# Mutating a minibinder against an LTXXQ motif family protein

The target was an LTXXQ motif family protein from Telmatospirillum siberiense.

Target sequence: MLSADRAERRIRELHEKLGITQEQEGLWGTVAQTMRDNGKTFETSMADRSARLKDKNLTAVDDLKSFQVIADQHADGLKRLIPAFEELYAAMTPDQQKRADHVFGEHQRHAHMSHM

Starting binder sequence: SSSSSSSFSFFFHADFLAYARKSQARFLYRVKLALKGGGKNEIVKKFKRKAKYIIKLLDEDEEKAIELLSKFIRELIKFLEEQKKKKK

Structure prediction before any mutation:
């Protein structure tokens, strides 16, 4: 299964689960594009690290540093995704927000506390 | 998947979570090799518990978990470098 196909399936599934309306499609488009960009970055970096791990001379430190690059990229991608999703969330009905809260678990509890 | 939290993982960080779990075993193996079976099992257990906690936290507070993961990786690097110096 291609990684791009997996990303599009996840995007479609989330669109359906959140009940995205025609009026919300613009804001959704930003969320979906961010998810695509994050997925492409991750897949590219995993492929690069996989090639480096075949090197018999790779040190344990090099191995760990190669993983740290991927972890840092994931954090950067999340920093872009959160504001895009917050804009969409603000445009949602209360019923849609309940569905989003279920999909994302405990994030809404922590977001409420962080305003204090 | 059968758990209520798995849908969240799939949409935002499921692939990274799976990748981090696979990498955990590799990192713990490198720590074990650096000790050369020298009876430092408690050190390996300590690192294993930290790694498991951080991966679990990715489901609950991803930004914090990634911050802790970065610190954990730096700690592992420092540990491996110190073990290499002790062999001299």
């Amino acid at each position: 299964m291609l990684s791009a196909d997996r990303a599009e399936r996840r995007i479609r599934e989330l669109h359906e689960k959140l009940g995205i309306t025609q009026e919300q499609e613009g804001l959704w488009g930003t969320v979906a594009q961010t998810m695509r960009d994050n997925g492409k970055t991750f897949e590219t970096s995993m492929a690069d690290r996989s090639a480096r791990l075949k090197d018999k001379n790779l040190t344990a430190v090099d191995d760990l540093k190669s993983f740290q690059v991927i972890a840092d990229q994931h954090a950067d991608g999340l920093k872009r995704l959160i504001p895009a999703f917050e804009e969409l969330y603000a445009a949602m009905t209360p019923d849609q927000q309940k569905r989003a809260d279920h999909v994302f678990g405990e994030h809404q509890r922590h977001a409420h506390m962080s305003h204090m | 998947s059968s758990s209520s939290s798995s849908s969240f993982s799939f949409f935002f960080h499921a692939d990274f979570l799976a990748y981090a779990r696979k990498s955990q075993a590799r990192f713990l193996y490198r720590v074990k090799l650096a000790l050369k079976g020298g009876g430092k099992n408690e050190i390996v257990k300590k690192f294993k518990r930290k790694a498991k906690y951080i991966i679990k936290l990715l489901d609950e507070d991803e930004e914090k978990a990634i911050e802790l993961l970065s610190k954990f990786i730096r700690e592992l690097i420092k540990f491996l470098e110190e073990q290499k110096k002790k062999k001299k």

All structures and binding outcomes described here were computed, not measured.

## The N-terminal loop

The first variant was His13Met, in the loop leading into the binder's helix 1, where the histidine rested against target His74. Predicted binding was sharply reduced, and the starting design remained the incumbent, the best design so far and the basis for the next variant. The mutant could not be placed reliably on the target, so there were no new contacts to interpret. The flat, polar ring may have offered something that a flexible thioether could not.

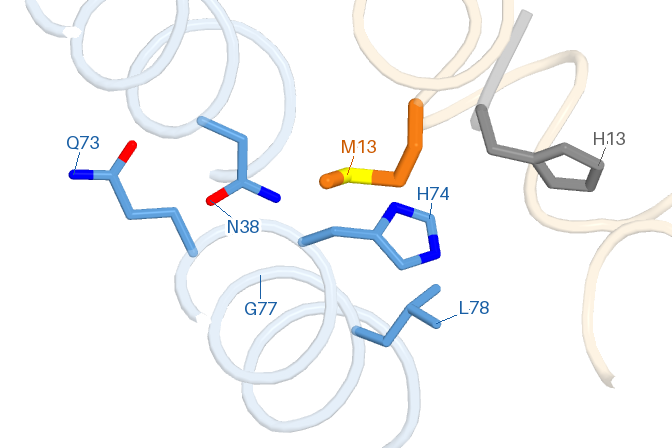
His13Met near target Asn38, His74 and Leu78, with the old side chain in gray, the new one in orange and target residues in blue. Only one of the repeated predictions is pictured each time, with dashes for its possible hydrogen bonds; a bond that most other predictions lack is treated as absent in the text.

Phe8Met changed a loop residue that lay against target Val103, Phe104 and His107. Predicted binding was essentially unchanged, and Phe8 stayed. The methionine only grazed target Phe104. Binder Phe10 picked up target Leu14, while binder Phe12 left target Leu81 and binder Asp15 lost its salt bridge to target Arg6. The original packing of Phe8 was apparently either minor or easily offset.

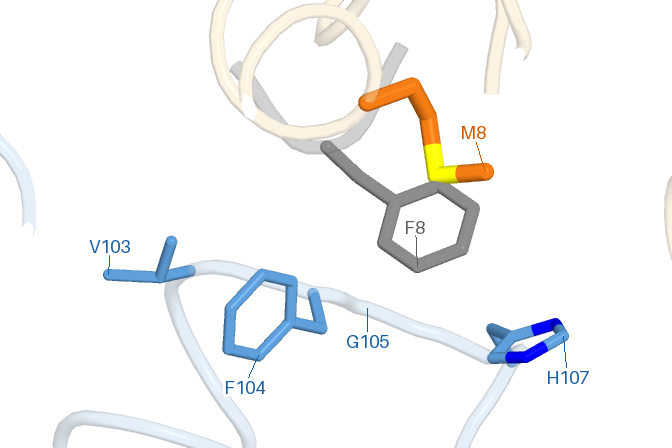
Phe8Met beside target Val103, Phe104 and His107.

## Along helix 3

Near the end of helix 3, Glu81Gln removed the charge from a side chain that just brushed target Val61. It made no appreciable difference to predicted binding and was not kept. The glutamine made only glancing contact with target Val61 and Lys65, suggesting a position too peripheral for the choice of acid or amide to matter.

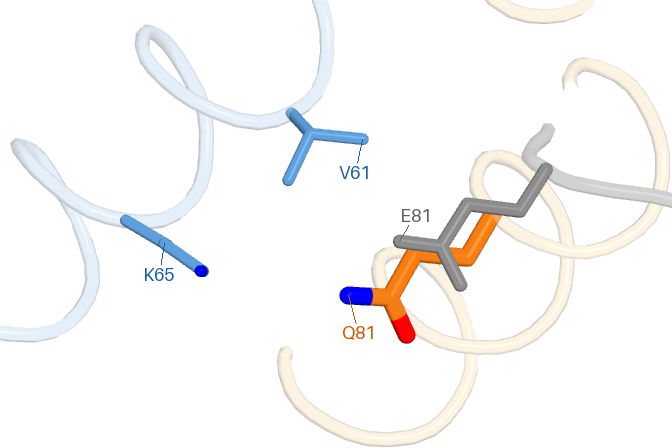
Glu81Gln with target Val61 and Lys65.

Ile66Gln put a polar side chain where isoleucine had packed against target His74 and Ala75. This variant was expected to bind about as well as the incumbent, which stayed in place. Gln66 retained only a light touch on His74, but binder Phe12 gained contacts with target Asn38 and His74, which may have made up for the lost packing.

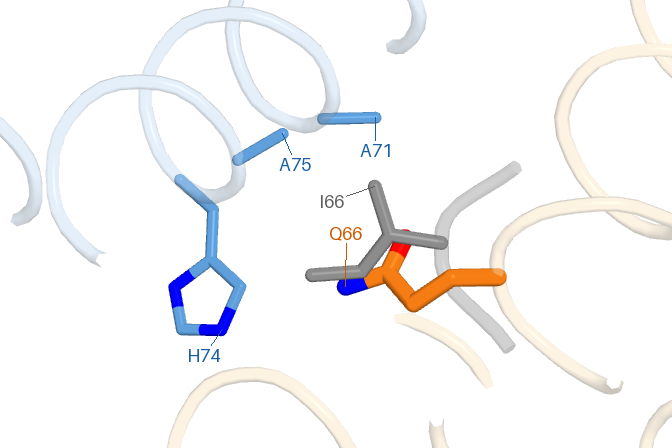
Ile66Gln next to target Ala71, His74 and Ala75.

One helical turn along, Ser70Leu replaced a serine that hydrogen-bonded to target Asp72. Predicted binding was greatly improved, and the variant became the incumbent. The leucine gave up the hydrogen bond and packed against target Ala71 and Asp72. A surface hydrogen bond competes with water and often yields little net benefit, so covering the small, nonpolar Ala71 was probably the better trade. Leucine also favors a helix more than serine does.

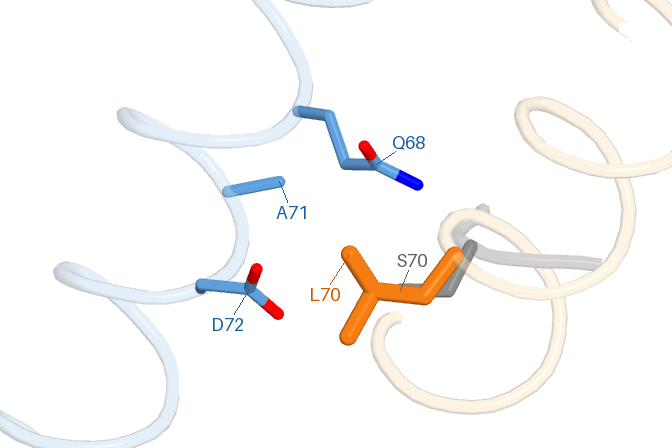
Ser70Leu with target Gln68, Ala71 and Asp72.

## The face formed by helices 1 and 3

With Leu70 in place, Phe16Tyr added a hydroxyl to a helix 1 ring that sat among target Phe42, Phe67, Ala71 and His74. The mutation was predicted to diminish binding and was dropped. The binder shifted on the target, leaving Tyr16 against target Asn38 and Phe42, and the salt bridge from binder Asp15 to target Arg10 disappeared. Burying a hydroxyl without a partner is costly, which may be why the ring left this largely nonpolar site.

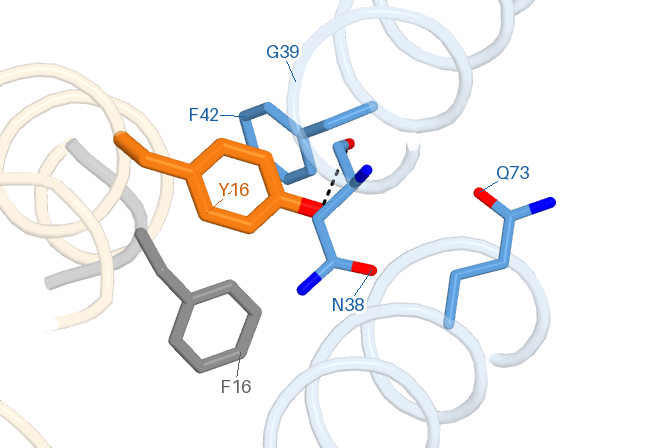
Phe16Tyr near target Asn38, Gly39 and Phe42, with the old binder laid onto the new pose.

Further along helix 1 came Arg30Met. The arginine contacted target Ala60 and Asp63 and formed a salt bridge with the latter. The variant was expected to be a weaker binder, so Arg30 was retained. Methionine reached the same two residues but could not pair with the carboxylate, the likeliest cause of the decline. Elsewhere, binder His13 gained contacts with target His74 and Leu78, and binder Ile73 lost target Leu64.

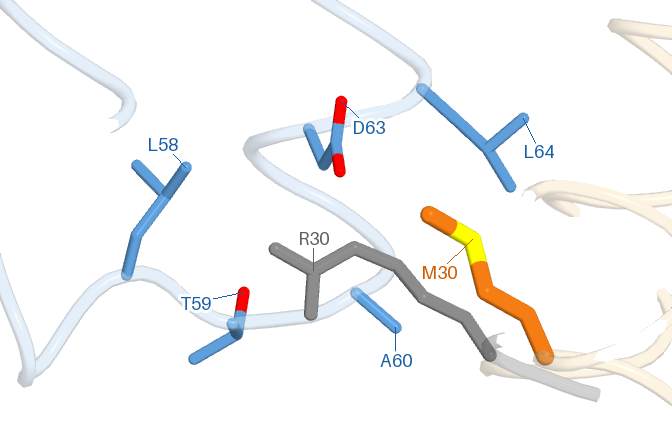
Arg30Met beside target Ala60, Asp63 and Leu64.

Leu70His exchanged the leucine lying on target Ala71 and Asp72 for a polar ring. Predicted binding fell steeply, and Leu70 stayed. The histidine hydrogen-bonded to the backbone of target Ala71 and touched Ala71 and Ala75, but the binder moved, and its Ser23 lost contact with target Arg49 and Phe67. Serine and histidine had each made a hydrogen bond here and each fared far worse than leucine, pointing to a preference for nonpolar packing.

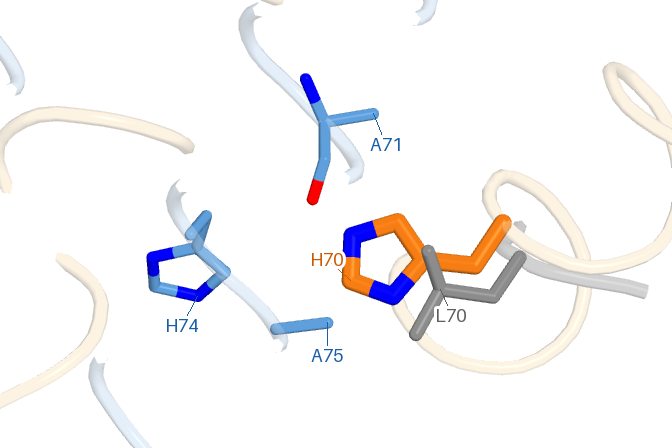
Leu70His with target Ala71, His74 and Ala75, the old binder superimposed on the new pose.

## The loop and the serine tail

Ala14Pro altered the residue just before helix 1, where alanine had no consistent contact with the target. It was predicted to boost binding and joined Ser70Leu in the incumbent. The proline packed against target Arg10, which also gained a hydrogen bond to the backbone of binder Phe12. Binder Phe8 reached target Leu81 and binder Ile66 reached target Ala71, although binder Asp15 lost its salt bridge to Arg10 and binder Phe16 lost target Phe67. Proline restricts the backbone and often suits the start of a helix, so it may have held the loop in a useful shape.

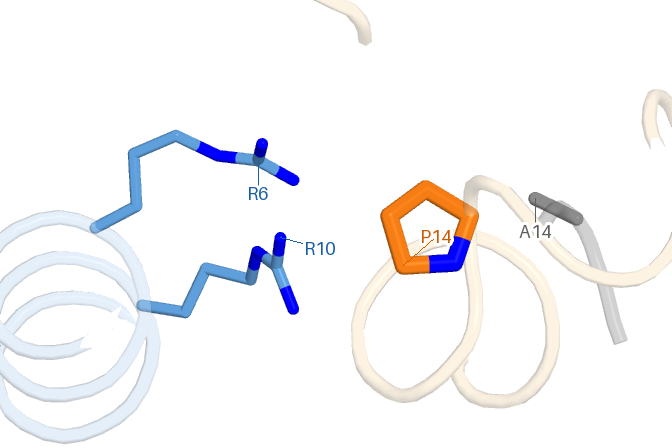
Ala14Pro near target Arg6 and Arg10.

In the binder's serine-rich tail, Ser5Arg placed a positive charge at a position with no lasting target contact. Predicted binding stayed level, and the mutation was set aside. The arginine found no steady partner either, which probably explained the lack of effect.

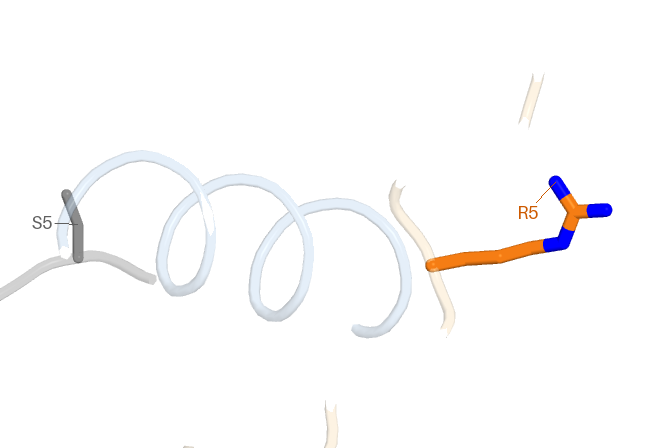
Ser5Arg, with the old binder laid onto the new pose and no target residue close enough to draw.

Ser3Tyr replaced another tail serine that had no regular partner on the target. Predicted binding was reduced, and the incumbent stood. The tyrosine settled against target Phe85, Glu86, Tyr89 and Phe104, and binder Ser7 and Phe8 also gained contacts. However, the hydrogen bonds from binder Phe12 to target Arg10 and from binder Ser23 to target Arg49 were lost. Docking the tail here may have come at the expense of the main interface.

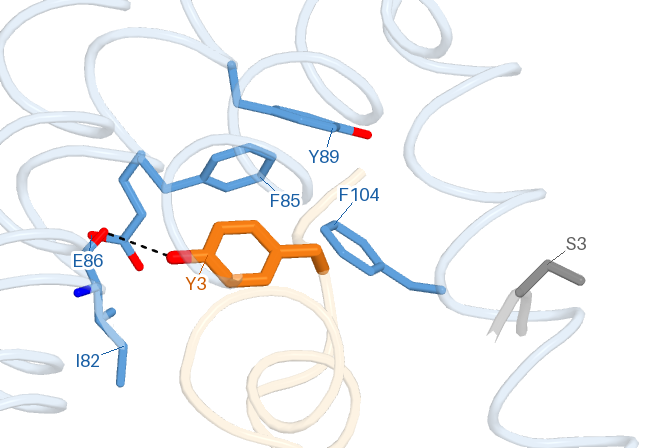
Ser3Tyr among target Phe85, Glu86, Tyr89 and Phe104, with the old binder overlaid on the new pose.

## Along helix 1

Tyr19Phe removed the hydroxyl from a residue that hydrogen-bonded to target Arg49 while its ring nestled among target Phe42, Met46, Phe67 and Ile70. The variant was expected to be a much weaker binder and was discarded. Phenylalanine kept all of that packing and still touched Arg49, but the hydrogen bond was gone. So were those from binder Ser23 to Arg49 and from binder Phe12 to target Arg10. The hydroxyl probably helped position Arg49 within a small polar network.

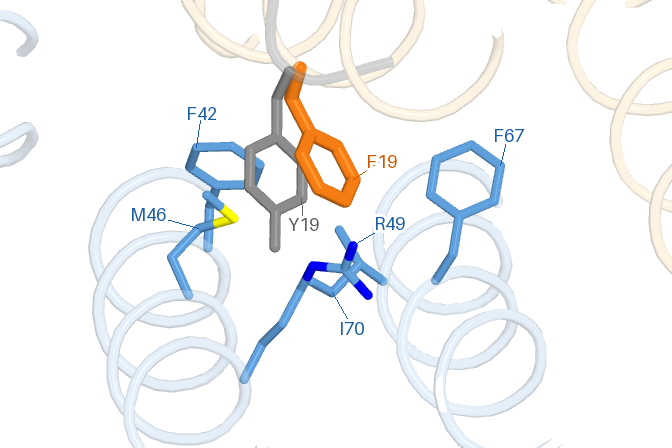
Tyr19Phe with target Phe42, Met46, Arg49, Phe67 and Ile70.

Arg30Met then came up again, now with Pro14 present and the arginine still touching target Ala60 and salt-bridged to target Asp63. It reduced predicted binding here too and was not adopted. Methionine contacted target Ala60, Asp63 and Leu64, while binder Tyr19, Ser23 and Arg26 lost their links to target Phe42, Arg49 and Leu53, respectively. The secondary losses differed between the two backgrounds, which made the missing salt bridge the more convincing explanation.

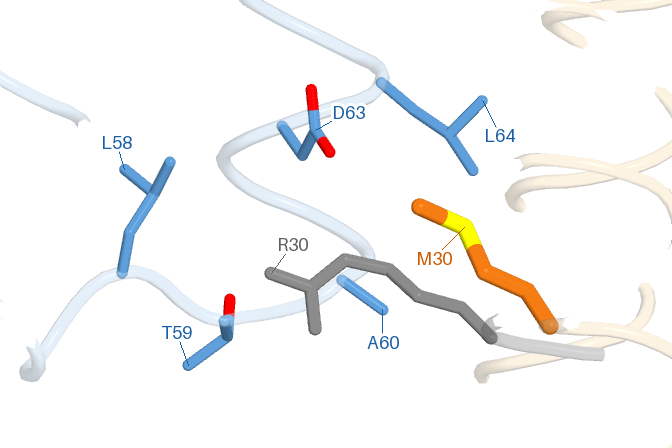
Arg30Met with target Leu58, Thr59, Ala60, Asp63 and Leu64.

Ala20Val enlarged a side chain that only just reached target Phe67. Predicted binding was improved, and Val20 was carried forward alongside Pro14 and Leu70. The valine packed more fully against Phe67, its extra methyl groups plausibly filling a gap beside the ring. Binder Leu69 also gained target Ala71, and the backbone of binder Phe10 hydrogen-bonded to target Arg10, while Pro14 lost its contact with that arginine.

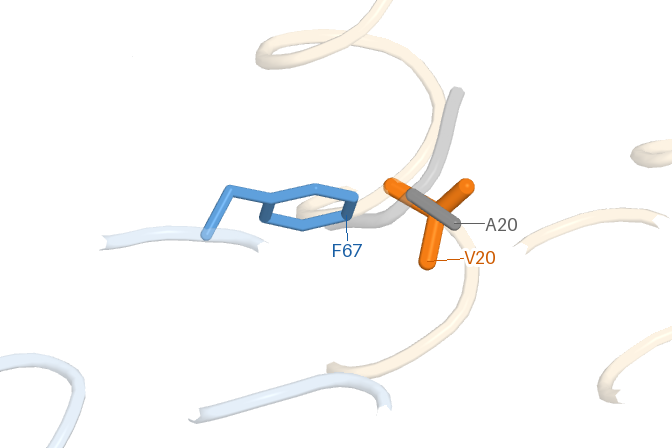
Ala20Val next to target Phe67.

## The N-terminal segment

On this incumbent, Ser3Tyr was tried again, the serine still lacking any stable contact. Predicted binding was about the same, and Ser3 remained. This time the tyrosine merely skimmed target Gln108 and His112, and binder Pro14 regained target Arg10. The ring had landed in different places in the two backgrounds and helped in neither, as might be expected of a flexible tail with no well-defined site.

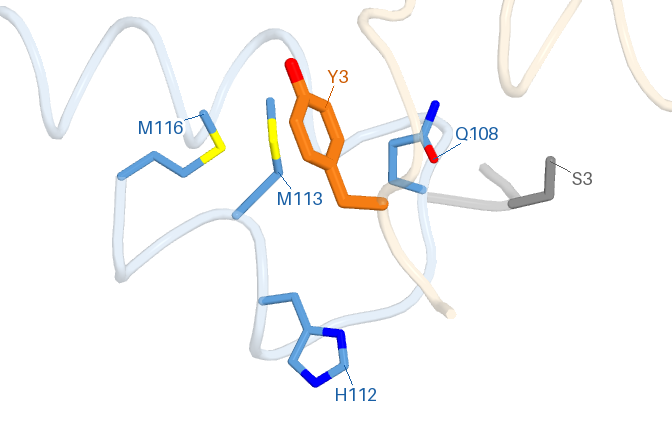
Ser3Tyr near target Gln108 and His112, with the old binder laid onto the new pose.

Phe8Leu changed a loop residue that by now lay against target Leu78, Leu81 and Ile82. The variant was expected to be neither a stronger nor a weaker binder, so Phe8 was kept. Leucine held on to Leu78 and Ile82 but not Leu81. Together with the earlier methionine, this suggested that an aromatic ring was unnecessary here, though only hydrophobic replacements were tested.

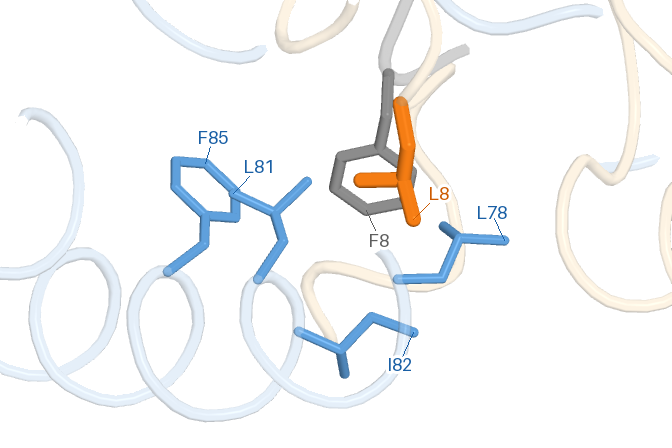
Phe8Leu with target Leu78, Leu81, Ile82 and Phe85.

## The nonpolar side of helix 3

Leu69Met substituted an unbranched side chain for a leucine touching target Phe67 and Ala71. Predicted binding held steady, and the incumbent was retained. Methionine kept the contact with Phe67 and lost the one with Ala71. Its similar size and hydrophobicity presumably made it an adequate stand-in.

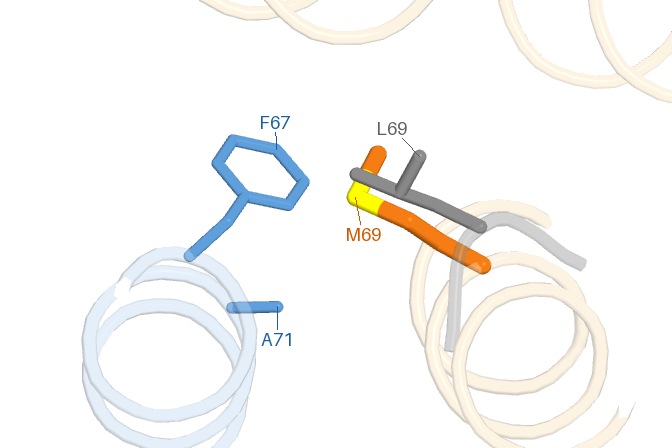
Leu69Met beside target Phe67 and Ala71.

Ile77Leu moved the branch point of a side chain that rested on target Leu64. No real change in binding was predicted, and Ile77 stayed. Leucine still covered Leu64 and also reached target Val61, but the added contact seemed to count for little.

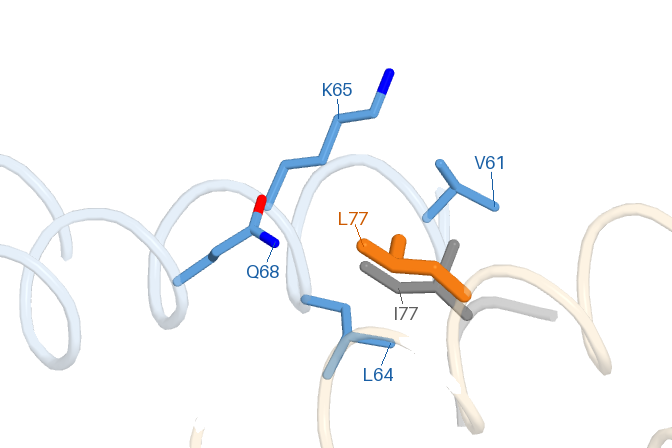
Ile77Leu with target Val61, Leu64, Lys65 and Gln68.

## The interface as a whole

The best design overall was Ala14Pro + Ala20Val + Ser70Leu. It was expected to be a much stronger binder than the starting design, and its interface was modelled with confidence.

Final binder sequence: SSSSSSSFSFFFHPDFLAYVRKSQARFLYRVKLALKGGGKNEIVKKFKRKAKYIIKLLDEDEEKAIELLLKFIRELIKFLEEQKKKKK

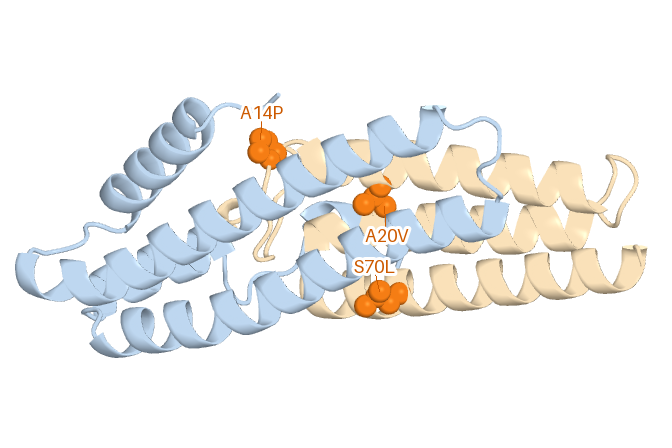
The final complex, with the target in pale blue, the binder in pale orange and the side chains of Ala14Pro + Ala20Val + Ser70Leu as orange spheres.

The predictions favored a hydrophobic face covering target Phe42, Leu64, Phe67 and Ala71. On the binder, that meant phenylalanine rather than tyrosine at position 16, valine rather than alanine at 20, and leucine rather than serine or histidine at 70. Binder Phe27, Ile73 and Leu76 also lay on this surface but were never varied. Positions 69 and 77 accepted similar hydrophobic residues, and 66 and 81 tolerated glutamine.

Beside that face, the predictions favored keeping specific polar partners: the hydroxyl of binder Tyr19 for target Arg49, and the positive charge of binder Arg30 for target Asp63. In the binder's loop they favored proline at 14 and histidine over methionine at 13. His13 ended up against target Phe42 and Glu43 instead of His74, so its exact role remained uncertain.

The changes to avoid, on these predictions, were adding polar groups at binder positions 16 and 70 and removing them at 13, 19 and 30. Larger side chains in the serine tail brought no predicted benefit, even when they made new contacts with the target.